Interviewer: The target is a bacterial DUF6504 domain-containing protein: MDKKEKFVSESITPVTGTFDTGAMARGEPGLPAQFVWRETKYSVTKILDKWKESSPCKSGGKEKYVRKHWYKIETKSGEIMNIYFERKSLPRGQRKIRWWLYSIIEE

The starting binder is a nanobody, numbered sequentially along its chain: QVQLQESGGGLVQAGGSLRLSCAASGSVTSLDIMGWYRQAPGKQRELVAVIEGGKTAYADSVKGRFTISRDNAKNTVYLQMDSLRPEDTAVYYCNAFRLTEDQWEYWGQGTQVTVSS

Predicted structure:
Amino acid sequence: MDKKEKFVSESITPVTGTFDTGAMARGEPGLPAQFVWRETKYSVTKILDKWKESSPCKSGGKEKYVRKHWYKIETKSGEIMNIYFERKSLPRGQRKIRWWLYSIIEE
Amino acid sequence: QVQLQESGGGLVQAGGSLRLSCAASGSVTSLDIMGWYRQAPGKQRELVAVIEGGKTAYADSVKGRFTISRDNAKNTVYLQMDSLRPEDTAVYYCNAFRLTEDQWEYWGQGTQVTVSS
């Protein structure tokens, strides 16, 4: 039977104090162990998979280069979620960062 | 906006100690994660230490010699550097993240640490 992927594409709010600082010391984003989505707190119990995505804006690769760090995770309540971290450069050297819930895998 | 101001760099002999400070100012609300990076001439910038809510992590090259700490009331992070070695010579940069609501990354201008043999 096919698994169903429900696309969400909404930001999530990491819970302060739950970041993986050890992963950060190794140069990773530091996946938060807890986050809030739509007013519900979720706890990460497993990282099932992780990968990086690079997406040049056009051939030649001279334009803005978007990098996402993907995580497939299992929550304490049993959800399987694909989430990612991105960092966007803004004018004047500012950087905005964001964690996103991309999709939920059902059944 | 948040501004980060490093201080405490300088020249020190091998085996010596230095304490770096980084004060955050401006539109300061809670900064969730703070840390120190360093960059030696001709090398890429590397993480040295990071702190979030009392949890700390260190690069292997400095573990046991450097200690990161934070005074939340002052929005200031410190790096105590002991048993310094010539290979610790670098510009040290303060870094901070605001990770609630809209998430932002901030950098200081850097402070030079030079360890002579």

Where do they meet?

Designer: The binder's CDR1 and CDR2 face a target loop and helix spanning T16 to A25, while CDR3 lies along a positively charged stretch, R95 to R98. Every structure and outcome here is a model's prediction, not a laboratory measurement. Substitutions are in the binder, and each variant is compared with the parent, the best design so far.

Interviewer: Take K55I with E101L. Is predicted binding stronger or weaker?

Designer: Weaker, and the variant cannot be placed reliably. In CDR2, K55 hydrogen-bonds to the backbone of target G17 and F19, which an isoleucine side chain cannot do. E101 in CDR3 has no steady contact. The lysine is the likelier loss, but both change together.

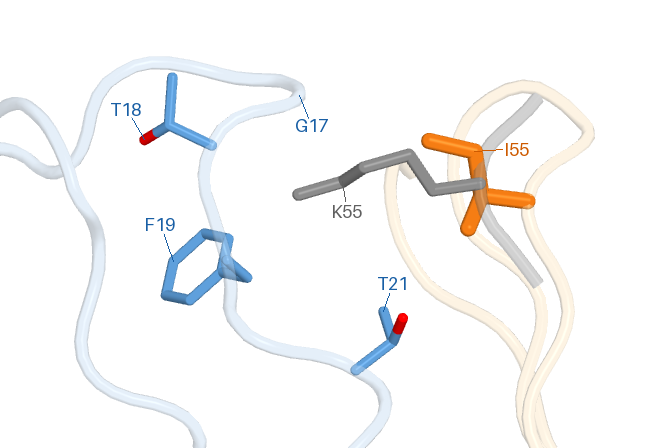
K55I near target G17, T18, F19 and T21, with the old side chain gray, the new one orange and target residues blue. In every panel, a dashed line is a polar contact in that particular model; the text goes by what most predictions agree on, which may be fewer bonds.

Interviewer: What do E52D and W104Y do to the modelled strength of the complex?

Designer: They strengthen it, making a new parent. In CDR2, aspartate keeps glutamate's hydrogen bonds to the backbone of target G17 and F19 and adds T18. In CDR3, tyrosine rests only on target R95, where tryptophan also covered L90, Q94 and K96. The shorter acid may fit the loop better, though neither substitution is tested alone.

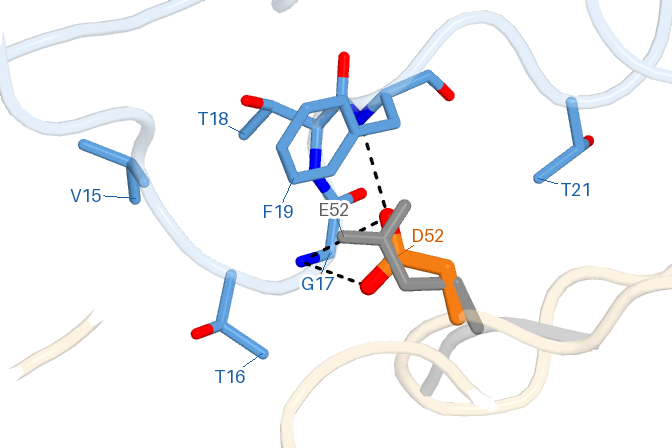
E52D beside the target segment from V15 to F19.

Interviewer: Sort L99Q by its prediction: stronger binder, weaker binder or no change?

Designer: No change, so the parent stays. This CDR3 position lies against target F19 with either side chain, suggesting that a neutral polar residue can supply that modest contact.

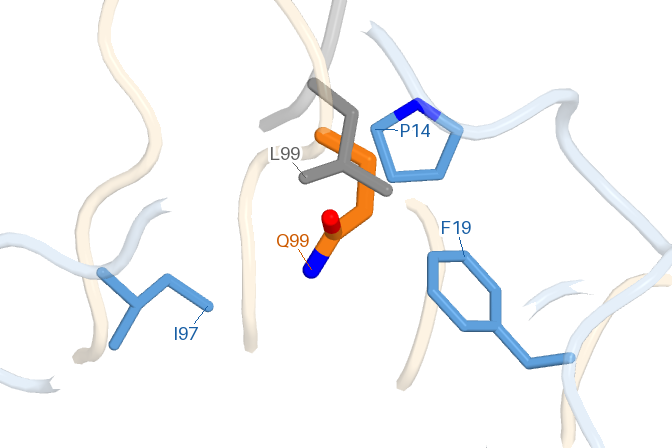
L99Q with target P14, F19 and I97.

Interviewer: Does V50S sacrifice predicted binding strength?

Designer: Yes, a great deal, and no dependable pose remains. V50 in CDR2 nestles against target T21 and M24. Serine is smaller and polar, so it probably leaves that surface poorly covered.

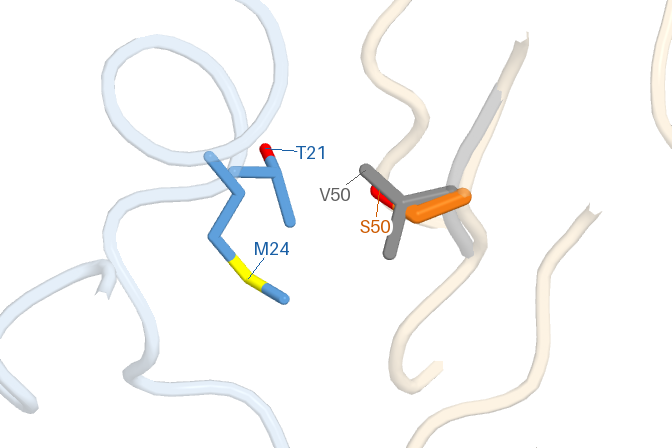
V50S laid onto the parent's pose, beside target T21 and M24.

Interviewer: With D52M and A59L, does the binder gain or lose expected affinity?

Designer: It loses affinity. Methionine still touches target G17 and F19 but gives up all of aspartate's hydrogen bonds to the loop. Position 59 in CDR2 only grazes target A25 either way. That points to the missing acid, without isolating it.

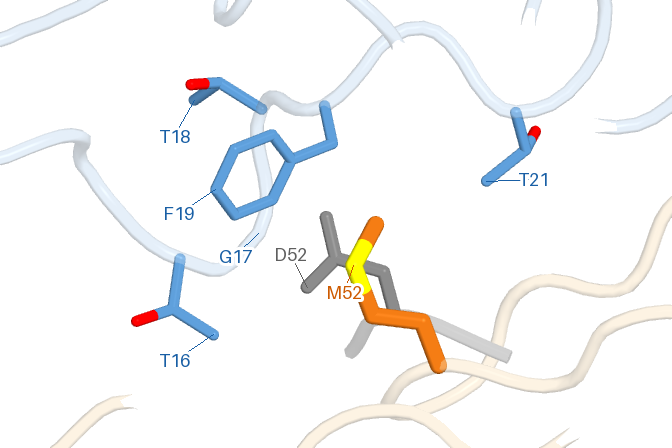
D52M beside target T16 to F19 and T21.

Interviewer: Judge I33Y, K55D and Y104V together: does predicted binding drop?

Designer: Yes, and the binder's placement becomes uncertain. In the parent, I33 in CDR1 touches target F19, K55 bonds to the loop backbone, and Y104 meets target R95. Added bulk, a reversed charge or a lost ring could each be responsible.

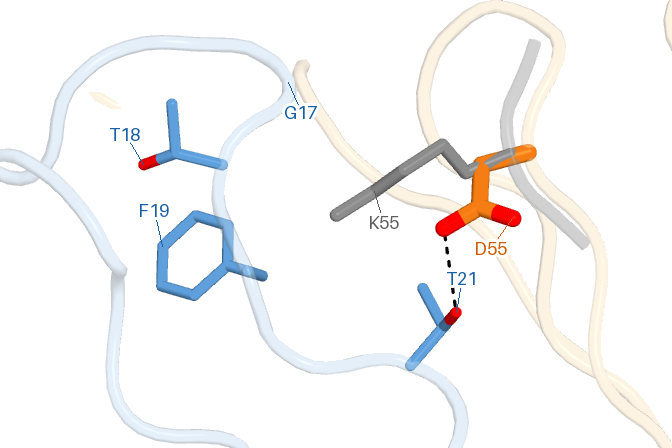
K55D near target G17, T18, F19 and T21.

Interviewer: Which word fits the A57G prediction, stronger or weaker?

Designer: Stronger, and it becomes the parent. Alanine in CDR2 presses on target T21, whereas glycine only brushes T21 and A25. However, the backbone of binder T56 now hydrogen-bonds to target T21, so removing the methyl may let CDR2 settle differently. Contacts shift further away too, with binder E105 regaining a salt bridge to target R87.

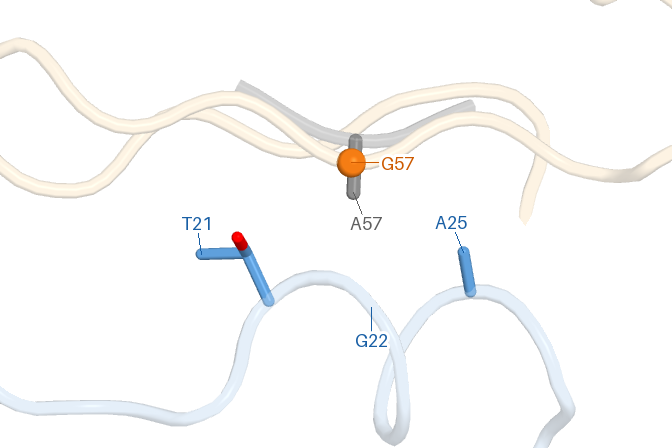
A57G with target T21, G22 and A25.

Interviewer: How does L99F affect the computed strength of the complex?

Designer: Not notably, and the parent stays. Leucine touches only target F19, while phenylalanine also reaches P14, I97 and W99. The ring suits that hydrophobic cluster, and the contacts don't explain why no gain follows.

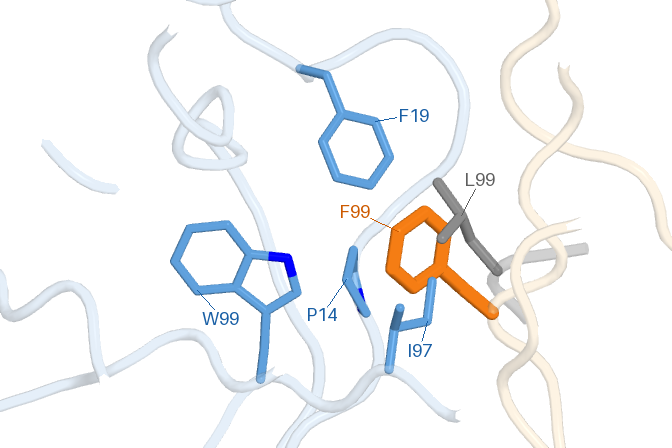
L99F among target P14, F19, I97 and W99.

Interviewer: Where do K55P, G57L and D102G together fall: predicted stronger, weaker or unchanged?

Designer: Much weaker, with no trustworthy pose. Proline removes the lysine that bonds to target F19 and constrains the backbone. Leucine adds bulk near target T21, where glycine outdid alanine. D102 in CDR3 only skims target K96, so I suspect the CDR2 changes.

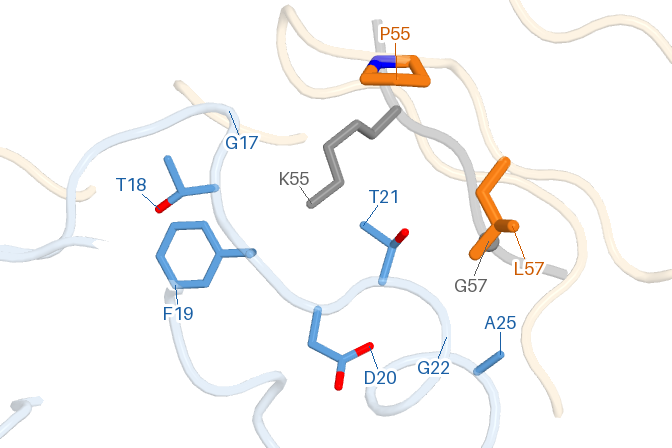
K55P and G57L along target G17 to G22 and A25.

Interviewer: Does F97M cost any predicted strength?

Designer: No, strength is preserved, and the parent is unchanged. Both side chains at this CDR3 position lean on target I97, which binder L99 now touches too. A flexible hydrophobic chain appears to serve as well as a ring.

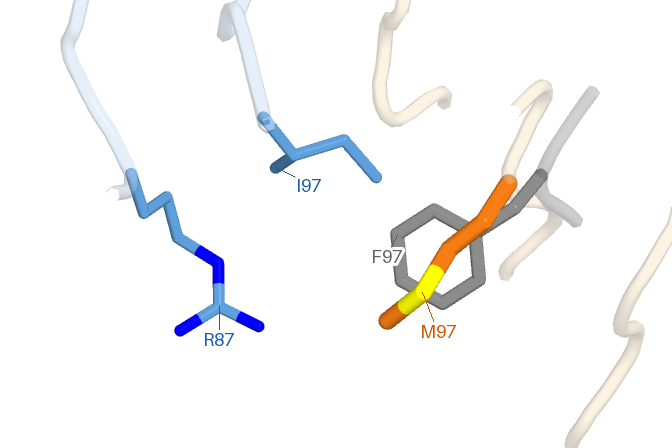
F97M beside target R87 and I97.

Interviewer: Does S30I gain or lose modelled affinity?

Designer: Neither, so it is set aside. This CDR1 position makes no lasting target contact as serine or isoleucine, which fits the flat result.

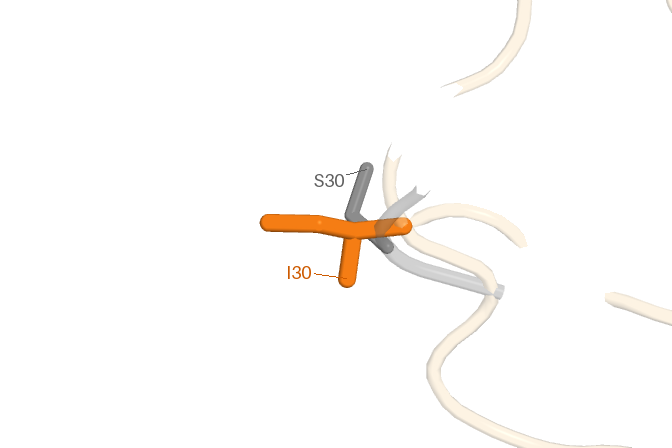
S30I, with no target residue close enough to draw.

Interviewer: Does expected binding fall with T100V?

Designer: No, it holds steady, and the parent keeps threonine. T100 in CDR3 makes only glancing contact with target T13, and valine makes none consistently. The hydroxyl seems to contribute little.

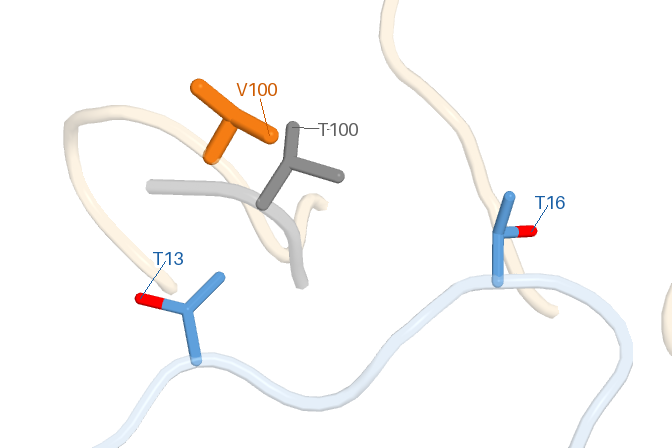
T100V near target T13 and T16.

Interviewer: Is Y58L predicted to bind more strongly or more weakly?

Designer: About equally, so tyrosine stays. Either residue at this CDR2 position just grazes target A25, and the ring appears dispensable for that.

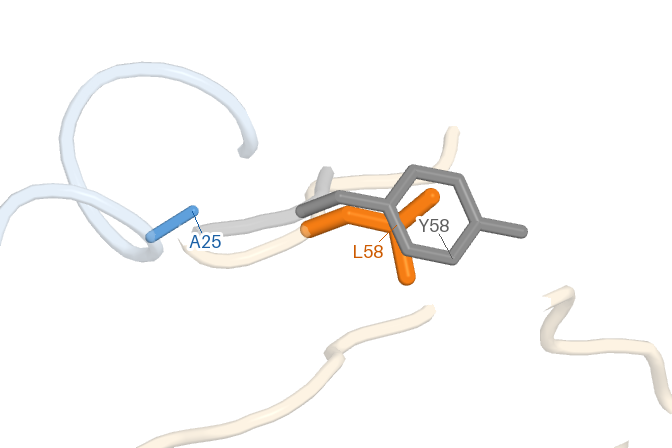
Y58L near target A25.

Interviewer: What do T56S, D102G and Y104N do to the complex's predicted strength?

Designer: They weaken it. Serine keeps the backbone hydrogen bond to target T21, and position 102 stays peripheral. The clearest difference is at 104: in this parent tyrosine lies against target L90 and Q94, while asparagine merely brushes R95 and K96. Losing the ring is a plausible cause, though it isn't isolated.

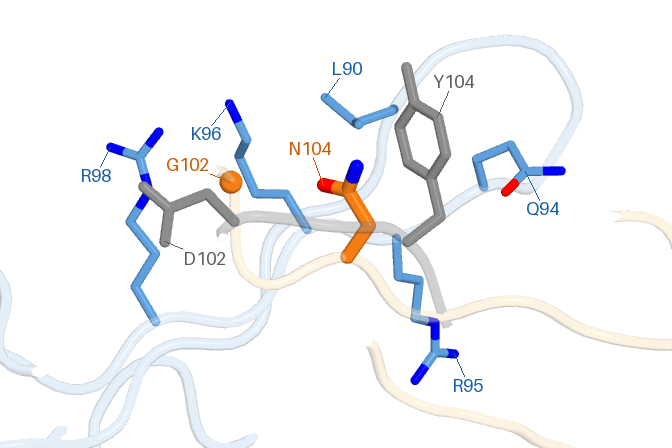
Y104N and D102G with target L90, Q94, R95, K96 and R98.

Interviewer: Classify S30I, F97M and L99F combined: a stronger binder, a weaker one or no change?

Designer: A stronger binder in the model, and all three carry forward, although each was neutral alone. I30 still makes no steady contact, and M97 stays on target I97. F99 covers target P14, F19, I97 and W99, and now F85 too. Perhaps methionine gives the ring room to settle, or small gains simply add up.

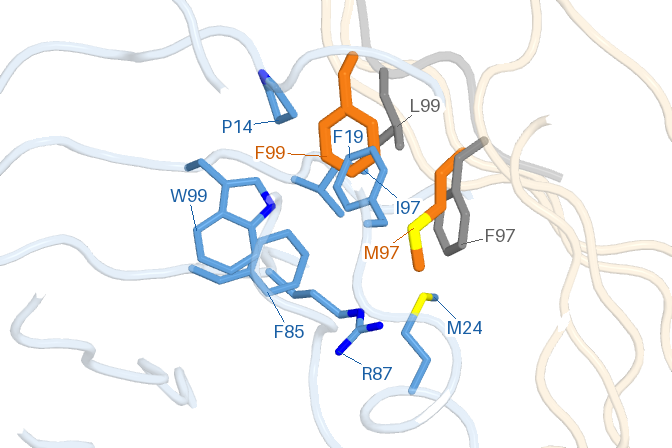
L99F and F97M among target P14, F19, M24, F85, R87, I97 and W99.

Interviewer: Does D32S give up any computed binding strength?

Designer: No, strength improves, and this is the new parent. CDR1 loses aspartate's hydrogen bond to target T16, and serine makes no steady contact, while binder E105 gains a salt bridge to target R95. The aspartate's bond may not repay the cost of partly burying a charge, but the contacts don't settle that.

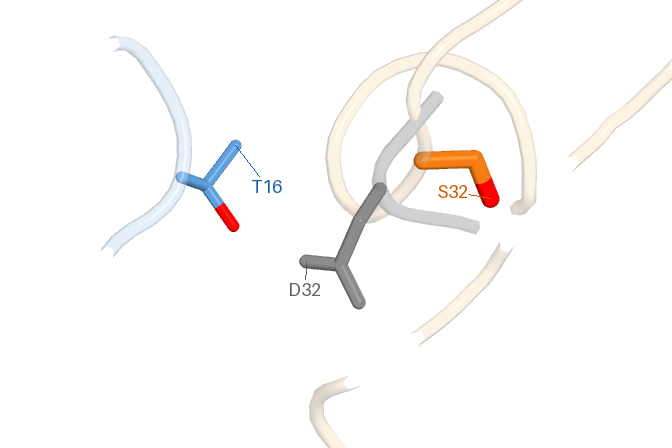
D32S beside target T16.

Interviewer: Is F99R expected to gain or lose affinity?

Designer: It loses a great deal. Phenylalanine's contacts with the target's hydrophobic cluster vanish, and arginine only skims T13 and T16. New salt bridges from binder D102 to target K96 and R98 don't compensate. Since glutamine was tolerated in an earlier parent, arginine's charge or length is a likelier problem than polarity alone.

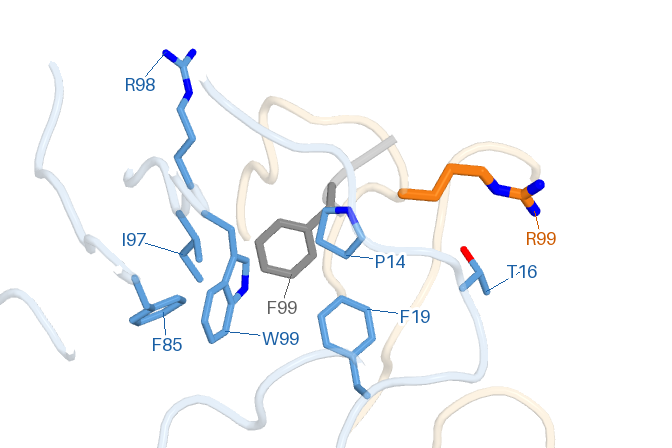
F99R with target P14, T16, F19, F85, I97, R98 and W99.

Interviewer: Which design comes out best overall?

Designer: The one carrying S30I, D32S, E52D, A57G, F97M, L99F and W104Y, predicted to bind far better than the start, with a confidently modelled interface: QVQLQESGGGLVQAGGSLRLSCAASGSVTILSIMGWYRQAPGKQRELVAVIDGGKTGYADSVKGRFTISRDNAKNTVYLQMDSLRPEDTAVYYCNAMRFTEDQYEYWGQGTQVTVSS

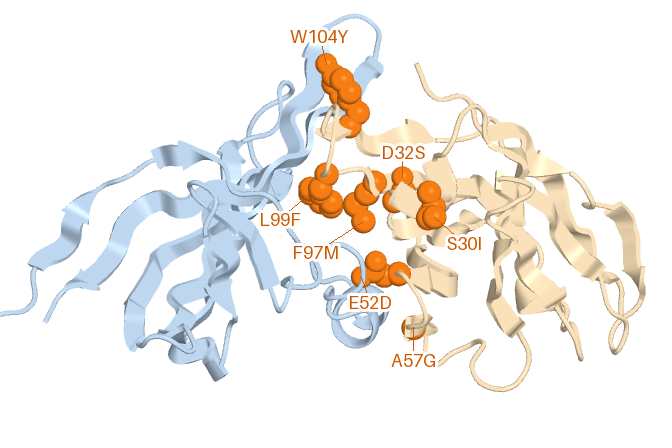
The final complex, with the target pale blue, the binder pale orange and side chains that differ from the start as orange spheres.

Interviewer: What does this target want from a binder?

Designer: The predictions favor hydrophobic cover for target F19, M24 and A25, supplied by binder I33, L47 and V50. For the backbone of the target's G17 to F19 loop, they favor hydrogen-bonding partners: aspartate at binder position 52 and lysine at 55. Glycine at 57 accompanies a backbone bond from binder T56 to target T21.

In CDR3, they favor phenylalanine at 99 in the target's hydrophobic cluster, alongside methionine at 97, and an aromatic residue at 104 against target L90 and Q94. Binder Q103 and E105 pair with the target strand's backbone, and E105 offers a negative charge to target R87 and R95, though neither position is varied. Serine is preferred to aspartate at binder position 32, while the substitutions at 30, 58 and 100 matter little alone.

The clearest things to avoid are serine at 50 and arginine at 99. Replacing K55, removing the acid at 52, adding bulk at 57 and shrinking 104 to a nonaromatic residue also look unfavorable, though that evidence comes only from combined substitutions.